# Reshaping a minibinder against a MarR family regulator

The target was a DNA-binding MarR family transcriptional regulator from Microbacterium, or possibly one domain of it.

Target sequence: MPATRDLPTWLLGNAALRAHRILSDRLADAGARGYEYRILEALSDATPLSQVDIGSRARLDKRDVAVTLTVLDDSGYVVRRPDPADARRNVVELTDAGRARHEELASIVEDVQEHVLAPLDPVDRESFIAALRLLQPLT

Starting 92-residue minibinder: GLSRAKRELLDKVDKLVDEFFRKHPELRDKKDKLKKKLRELAERASDDYLNYMFKADVIFDEVGLDDEGGARRELYDRYADILEDYIRRNFQ

A model of the two together, with the target as the first chain:
């Protein structure tokens, strides 16, 4: 019987923790904080968005969105404006600086993927990713 | 009922926060709110173990902790070490 730390569930948990620590550290090295990348990513896919839509797309609760948007607004990466389709509500829009910031952070996130997966040769990496897709929750 | 491991985790969080504000007495007005929120996050760390550092940063921003002289980054790294160690030891 393998030791407890050799169980597949423990291996998965440890690998996930390592990968996320590397990601958070590399984003922090670039001056990003908290959920800035995740919100910039959501806005890069669709802009403008309401705060509710940002939360849904980024899978963040209302408080995390509100605090992070304040940071992004203070940095000049986003602006709020009246919704053209419904002037009674506001939407959030990426600025040109916000688009450039997103591209910078996206490059770091891509580099993290390569770093985390580097121990796997190309064939093993493809098989690993395919296996991970099989392990995703069913809806 | 807190487990022994969780009580030890919260003790480490308390000591970290106390040490931080001993080194940074000019920030002492933020101590009670920061300690409370970091304890609350630590209590739920195993439920959301991939997001705890992003959530810690949200807490730092919410209490207005600036990254002055690298102090915020040092707290971030020390808190991450404490939570990561706890999560690894208590997987499953």
């Amino acid at each position: 019987m393998p030791a407890t730390r050799d169980l597949p569930t423990w291996l998965l948990g440890n690998a996930a923790l390592r990968a996320h620590r590397i990601l958070s550290d590399r984003l922090a090295d670039a001056g990003a904080r908290g959920y800035e990348y995740r919100i910039l990513e959501a806005l890069s896919d669709a802009t403008p968005l309401s705060q509710v839509d940002i939360g849904s797309r980024a899978r963040l609760d209302k408080r995390d969105v509100a605090v992070t948007l304040t940071v992004l607004d203070d940095s000049g990466y986003v602006v709020r404006r009246p919704d053209p389709a419904d002037a009674r509500r506001n939407v959030v829009e990426l600025t040109d600086a916000g688009r450039a910031r997103h591209e910078e952070l996206a490059s770091i996130v891509e580099d993290v993927q390569e770093h985390v997966l580097a121990p796997l040769d190309p064939v093993d990496r493809e098989s690993f990713i395919a296996a991970l897709r099989l392990l995703q929750p069913l809806t | 009922g807190l487990s022994r491991a969780k009580r030890e985790l919260l003790d480490k969080v308390d000591k970290l926060v106390d040490e931080f504000f001993r080194k940074h007495p000019e920030l002492r007005d933020k101590k009670d709110k920061l300690k409370k929120k970091l304890r609350e996050l630590a209590e739920r760390a195993s439920d959301d173990y991939l997001n705890y550092m992003f959530k810690a940063d949200v807490i730092f921003d919410e209490v207005g902790l600036d990254d002055e002289g690298g102090a915020r980054r040092e707290l971030y790294d020390r808190y991450a070490d404490i939570l990561e160690d706890y999560i690894r030891r208590n997987f499953q």

The site was mostly helical. It offered nonpolar surface at target W10, L17 and V67, charges such as R21, D29 and D64, and a loop containing R33, G34 and Y35. The binder faced it mainly with its third and fourth helices. All structures and binding outcomes here were computed, not measured in a lab.

1. The first mutant was D57->V + V58->L. In the binder's third helix, D57 had hydrogen-bonded to the backbone of target G34, while V58 lay against target Y35, D64 and V67. Basically, the pair pushed predicted binding sharply downward, and no reliable complex emerged. Valine's side chain cannot hydrogen-bond, which may have loosened the hold on the loop.

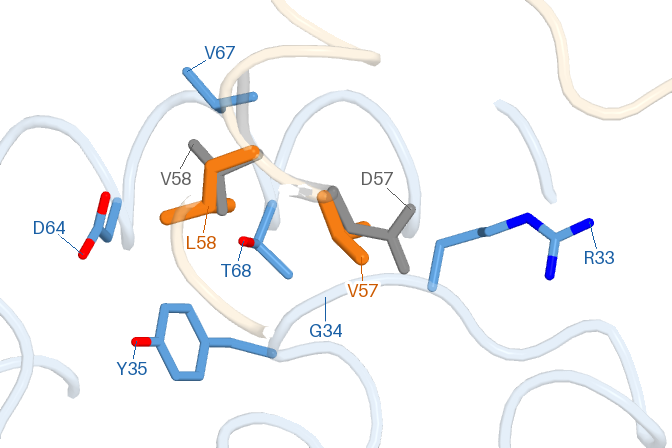
D57->V + V58->L overlaid on the earlier pose near target G34, Y35 and D64, with old side chains gray, new ones orange and target residues blue. Only one of the repeated predictions is pictured each time, with dashes for its possible hydrogen bonds; a bond that most other predictions lack is treated as absent in the text.

2. Next came K55->L + F91->W. Binder K55 had touched target Y35 and formed a salt bridge with D64, while binder F91, in the tail, met target W10, G13 and N14. This form was predicted to grip far less tightly and could not be placed with confidence. Losing the charge pair or enlarging the ring could have been responsible.

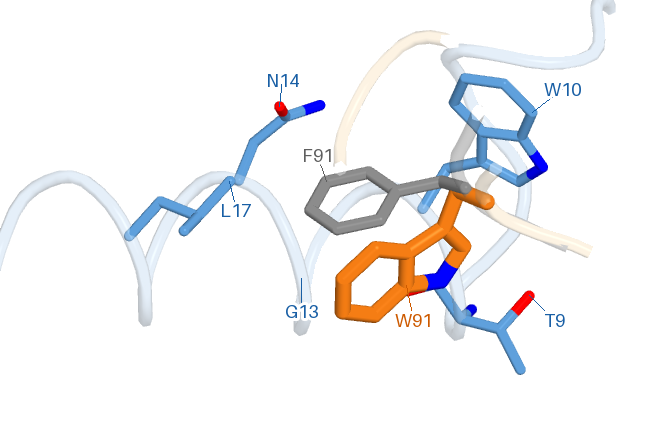
F91->W beside target W10, G13 and N14.

3. F54->Y + K55->P + R88->M + F91->I changed those two positions along with F54, which rested on the target loop, and R88, which hydrogen-bonded to target N14. The modelled complex bound much less tightly than the best design so far, and its geometry was uncertain. Proline disrupts helices, making it one suspect among the four.

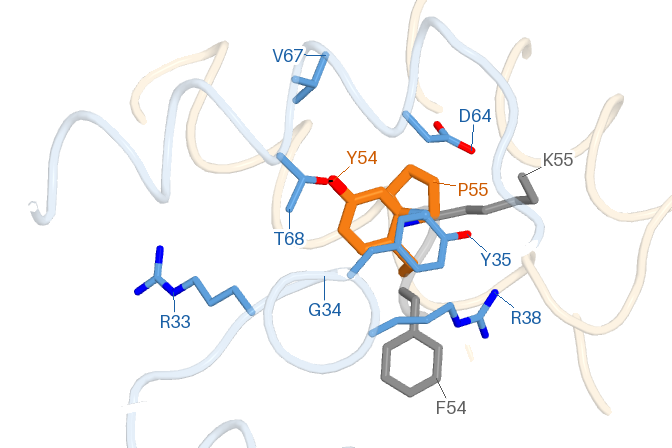
F54->Y + K55->P near target G34, Y35 and D64.

4. R72->E + D81->Q altered the fourth helix, where R72 had leaned on target R33 despite their shared positive charge, and D81 had paired with target R21. The predicted result was a large loss, with no dependable pose. Any relief of repulsion was perhaps outweighed by losing the arginine's packing or the salt bridge.

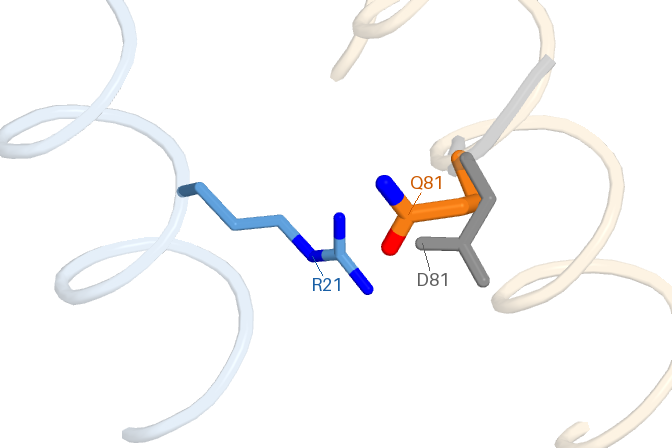
D81->Q overlaid on the earlier pose beside target R21.

5. D61->A + Y76->T + I87->M + R88->I replaced residues touching target V71, S24, L17 and N14. Following these substitutions, the target was expected to be bound about as well as before, and they were not kept. Hydrogen bonds to target S24 and N14 disappeared, but binder M87 and I88 still covered target L17. Those bonds may have been dispensable, or offset by new contacts from binder Y49.

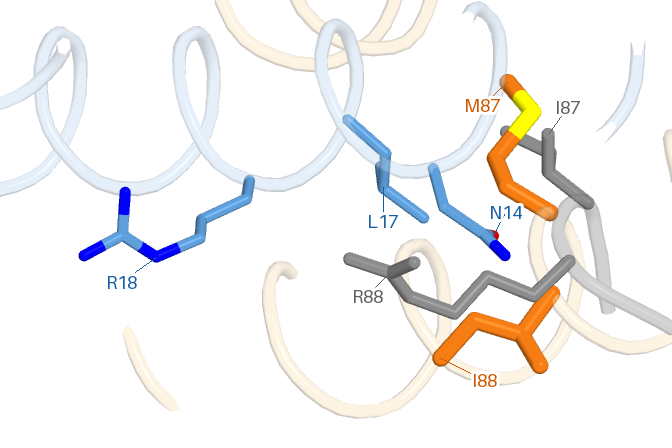
I87->M + R88->I near target N14, L17 and R18.

6. R72->D + R73->F replaced the arginines facing target R33 and D29. With this pair, predicted binding weakened greatly, leaving no trustworthy arrangement to inspect. Phenylalanine could not preserve the salt bridge to target D29, and the short aspartate may have missed the packing on target R33.

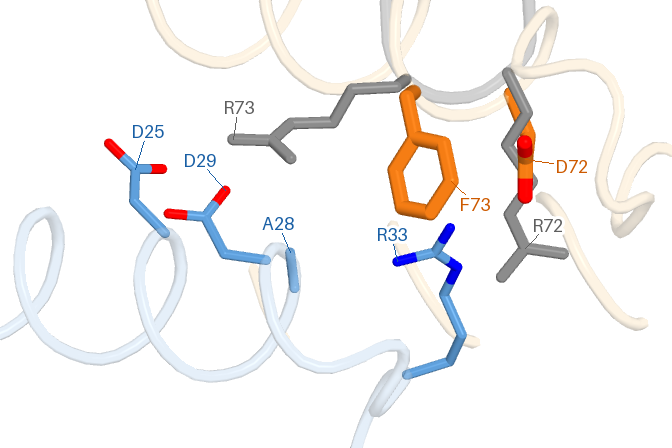
R72->D + R73->F overlaid on the earlier pose near target D29 and R33.

7. In L50->V + K55->H, the leucine had touched target A16 and H20, and the lysine target Y35 and D64. Basically, these pushed computed binding downward. V50 kept only target H20, while H55 hydrogen-bonded to target D64 and left Y35. Shorter reach and the loss of a full charge plausibly contributed.

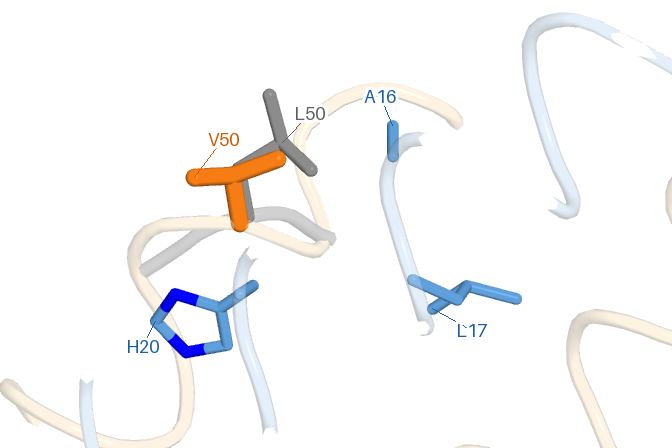
L50->V beside target A16, L17 and H20.

8. N51->D + Q92->L changed an asparagine hydrogen-bonded to target R38 and a terminal glutamine that grazed target T9 and W10. This form was predicted to grip more tightly and became the best design so far. D51 hydrogen-bonded to target Y35, and L92 settled against target G13 and N14. Aspartate is a good acceptor for a tyrosine hydroxyl, though either substitution could have supplied the gain.

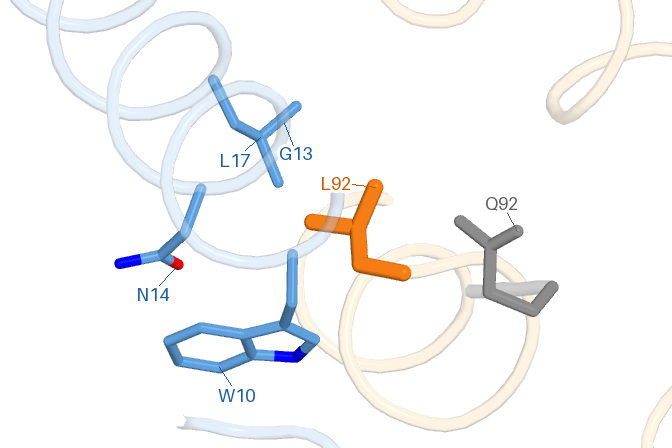
Q92->L near target G13 and N14, with the old binder overlaid on the new pose.

9. L50->G + D51->Q changed the neighbours contacting target H20 and Y35. The modelled complex bound far less tightly than the best design so far. G50 only brushed target H20, and Q51 made a backbone hydrogen bond with target Y35. Glycine offers no side chain and tends to destabilize helices, but the missing aspartate may also have mattered.

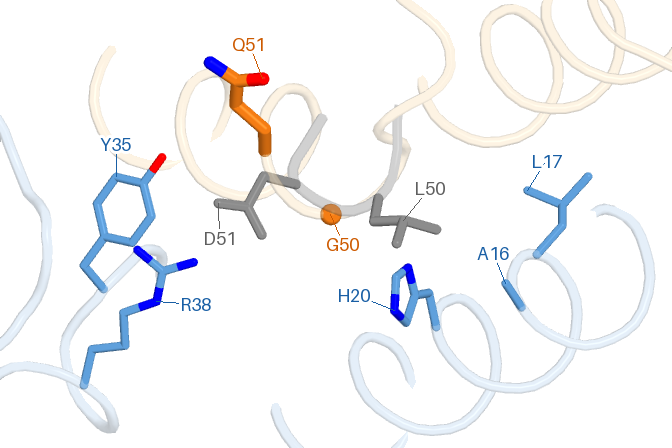
L50->G + D51->Q near target H20, Y35 and R38.

10. K37->D + K55->T + R72->T + E84->A changed two residues near like charges, target R63 and R33, and two salt-bridged to target D64 and R21. The result was a heavy loss in predicted binding, with no convincing placement. Removing two salt bridges may have cost more than easing repulsion could repay.

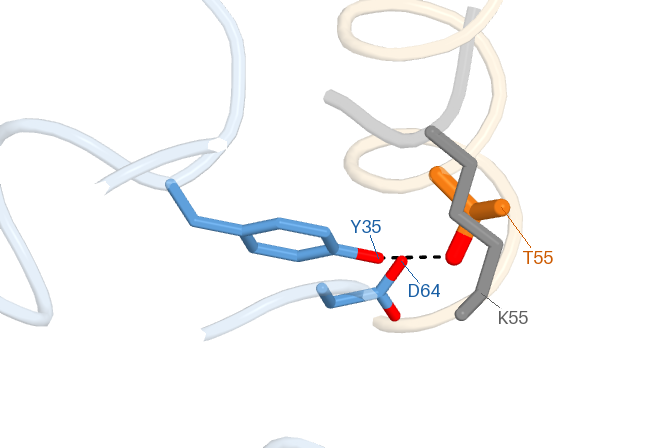
K55->T beside target Y35 and D64.

11. Then came K23->E + V58->L + Y76->R + L92->Q. Binder K23 had no lasting target contact, V58 met target Y35 and V67, Y76 skimmed target S24, and L92 touched target G13 and N14. Following these substitutions, the target was expected to be bound better, and all four were carried forward. L58 lay against target Y35 and D64, while R76 hydrogen-bonded to target S24 and reached A28. Binder Q92 met target W10, and binder E23 stayed out of contact. The longer leucine and flexible arginine may have fitted their patches better, but neither was tested alone.

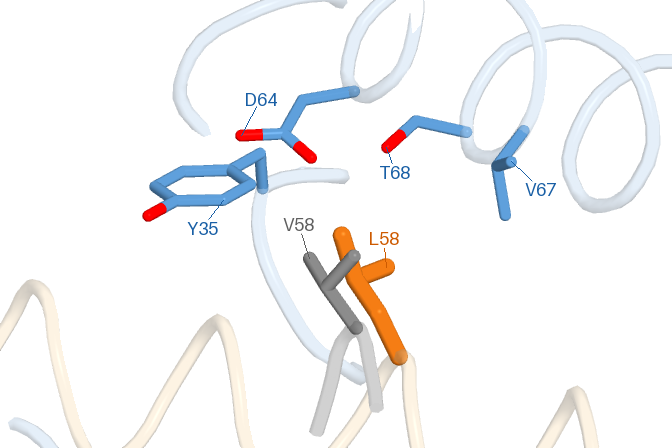
V58->L among target Y35, D64 and V67.

12. R72->L + E84->Q + R88->E + Q92->E altered contacts with target R33, R21, L17 and W10. With these, computed binding weakened severely and the binder's position became uncertain. Losing R72's packing or E84's salt bridge to target R21 was a plausible cause.

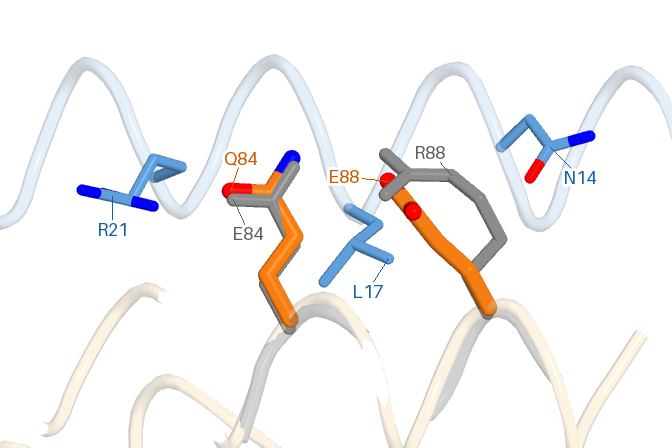
E84->Q + R88->E overlaid on the earlier pose near target N14, L17 and R21.

13. L58->V + F91->N shortened the leucine on target Y35 and D64 and replaced a phenylalanine that by then had no stable contact. Basically, this pushed predicted binding downward. V58 traded target D64 for V67, and binder Y49 lost its hold on target H20 and R21. A new salt bridge between binder D51 and target R38 apparently did not compensate.

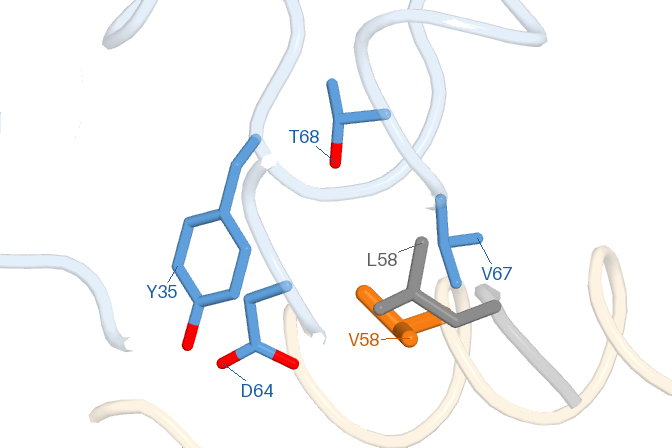
L58->V near target Y35, D64 and V67.

14. K12->E + L58->V paired the same shortening with a change at a first-helix lysine outside the interface. This form was predicted to grip less tightly. E12 made no lasting contact, V58 shifted as before, and binder Y49 again let go. Two similar results with different companion substitutions suggested that leucine suited position 58 better than valine in this design.

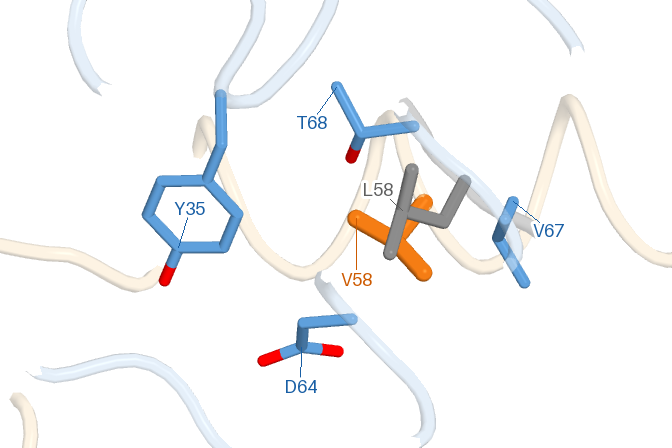
L58->V beside target Y35, D64, V67 and T68.

15. L50->R + D51->L replaced a leucine nestled against target H20, L23 and S24 and an aspartate hydrogen-bonded to target Y35. The modelled complex bound much less tightly than the best design so far. R50 still touched target H20 but sat near positive R38, while binder L51 merely grazed target Y35 and D64. Repulsion and lost hydrogen bonds probably both contributed.

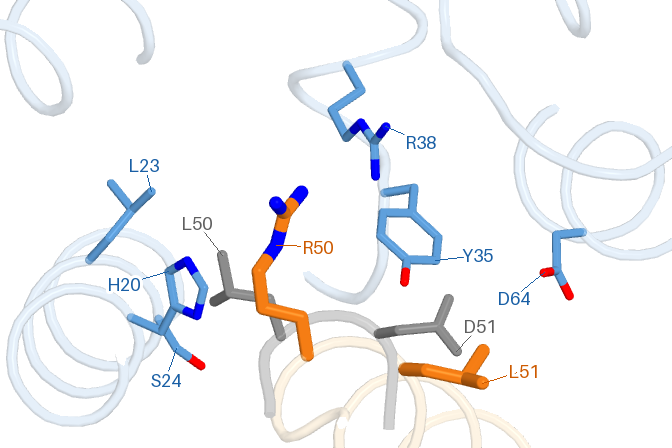
L50->R + D51->L near target H20, Y35 and R38.

16. L50->V + R72->D changed that same leucine and the arginine resting on target R33. The predicted result was a large loss, without a credible pose. V50 had allowed a defined complex in mutant 7, so suspicion fell more on D72, although the parent designs differed.

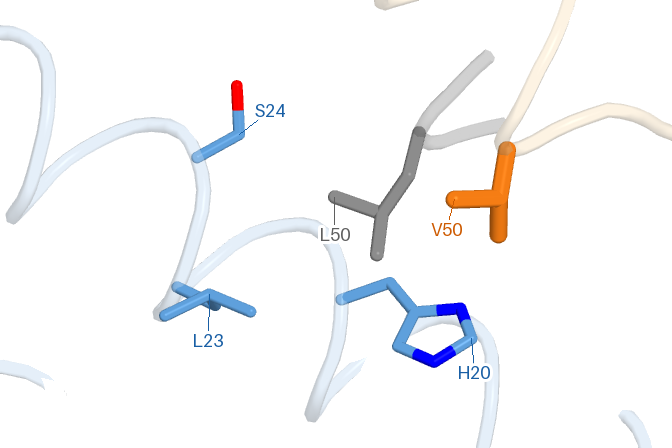
L50->V overlaid on the earlier pose beside target H20, L23 and S24.

The best design overall was mutant 11, predicted to bind far better than the start, with a confidently modelled interface. It carried K23->E + N51->D + V58->L + Y76->R, position 92 having returned to glutamine.

Final sequence: GLSRAKRELLDKVDKLVDEFFREHPELRDKKDKLKKKLRELAERASDDYLDYMFKADLIFDEVGLDDEGGARRELRDRYADILEDYIRRNFQ

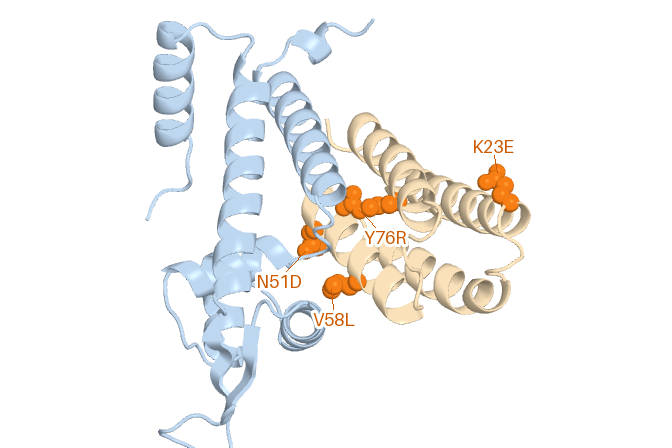
The final complex, with the target pale blue, the binder pale orange and side chains that differ from the start as orange spheres.

The predictions favored a third helix fitted closely around target H20 and Y35. That meant leucine at binder position 50 for packing, aspartate at 51 to hydrogen-bond with target Y35, and leucine at 58 against the same tyrosine. The best design also retained aromatic F54 and hydrogen-bonding D57 on the target loop, positive K55 opposite target D64, and Y49 against target H20 and R21.

On the fourth helix, the favored design placed arginines at 72, 73 and 76 against target R33, D29 and S24, and acidic residues at 81 and 84 around target R21. Positions 87 and 88 tolerated other side chains that could cover target L17.

The predictions argued against small or positive residues at binder position 50, valine in place of L58, and giving up the native salt bridges. They also cautioned against removing R72 just because it sat near a like charge, since every mutant that did so lost a reliable pose. All substitutions came in groups, so these preferences for single positions remain inferences.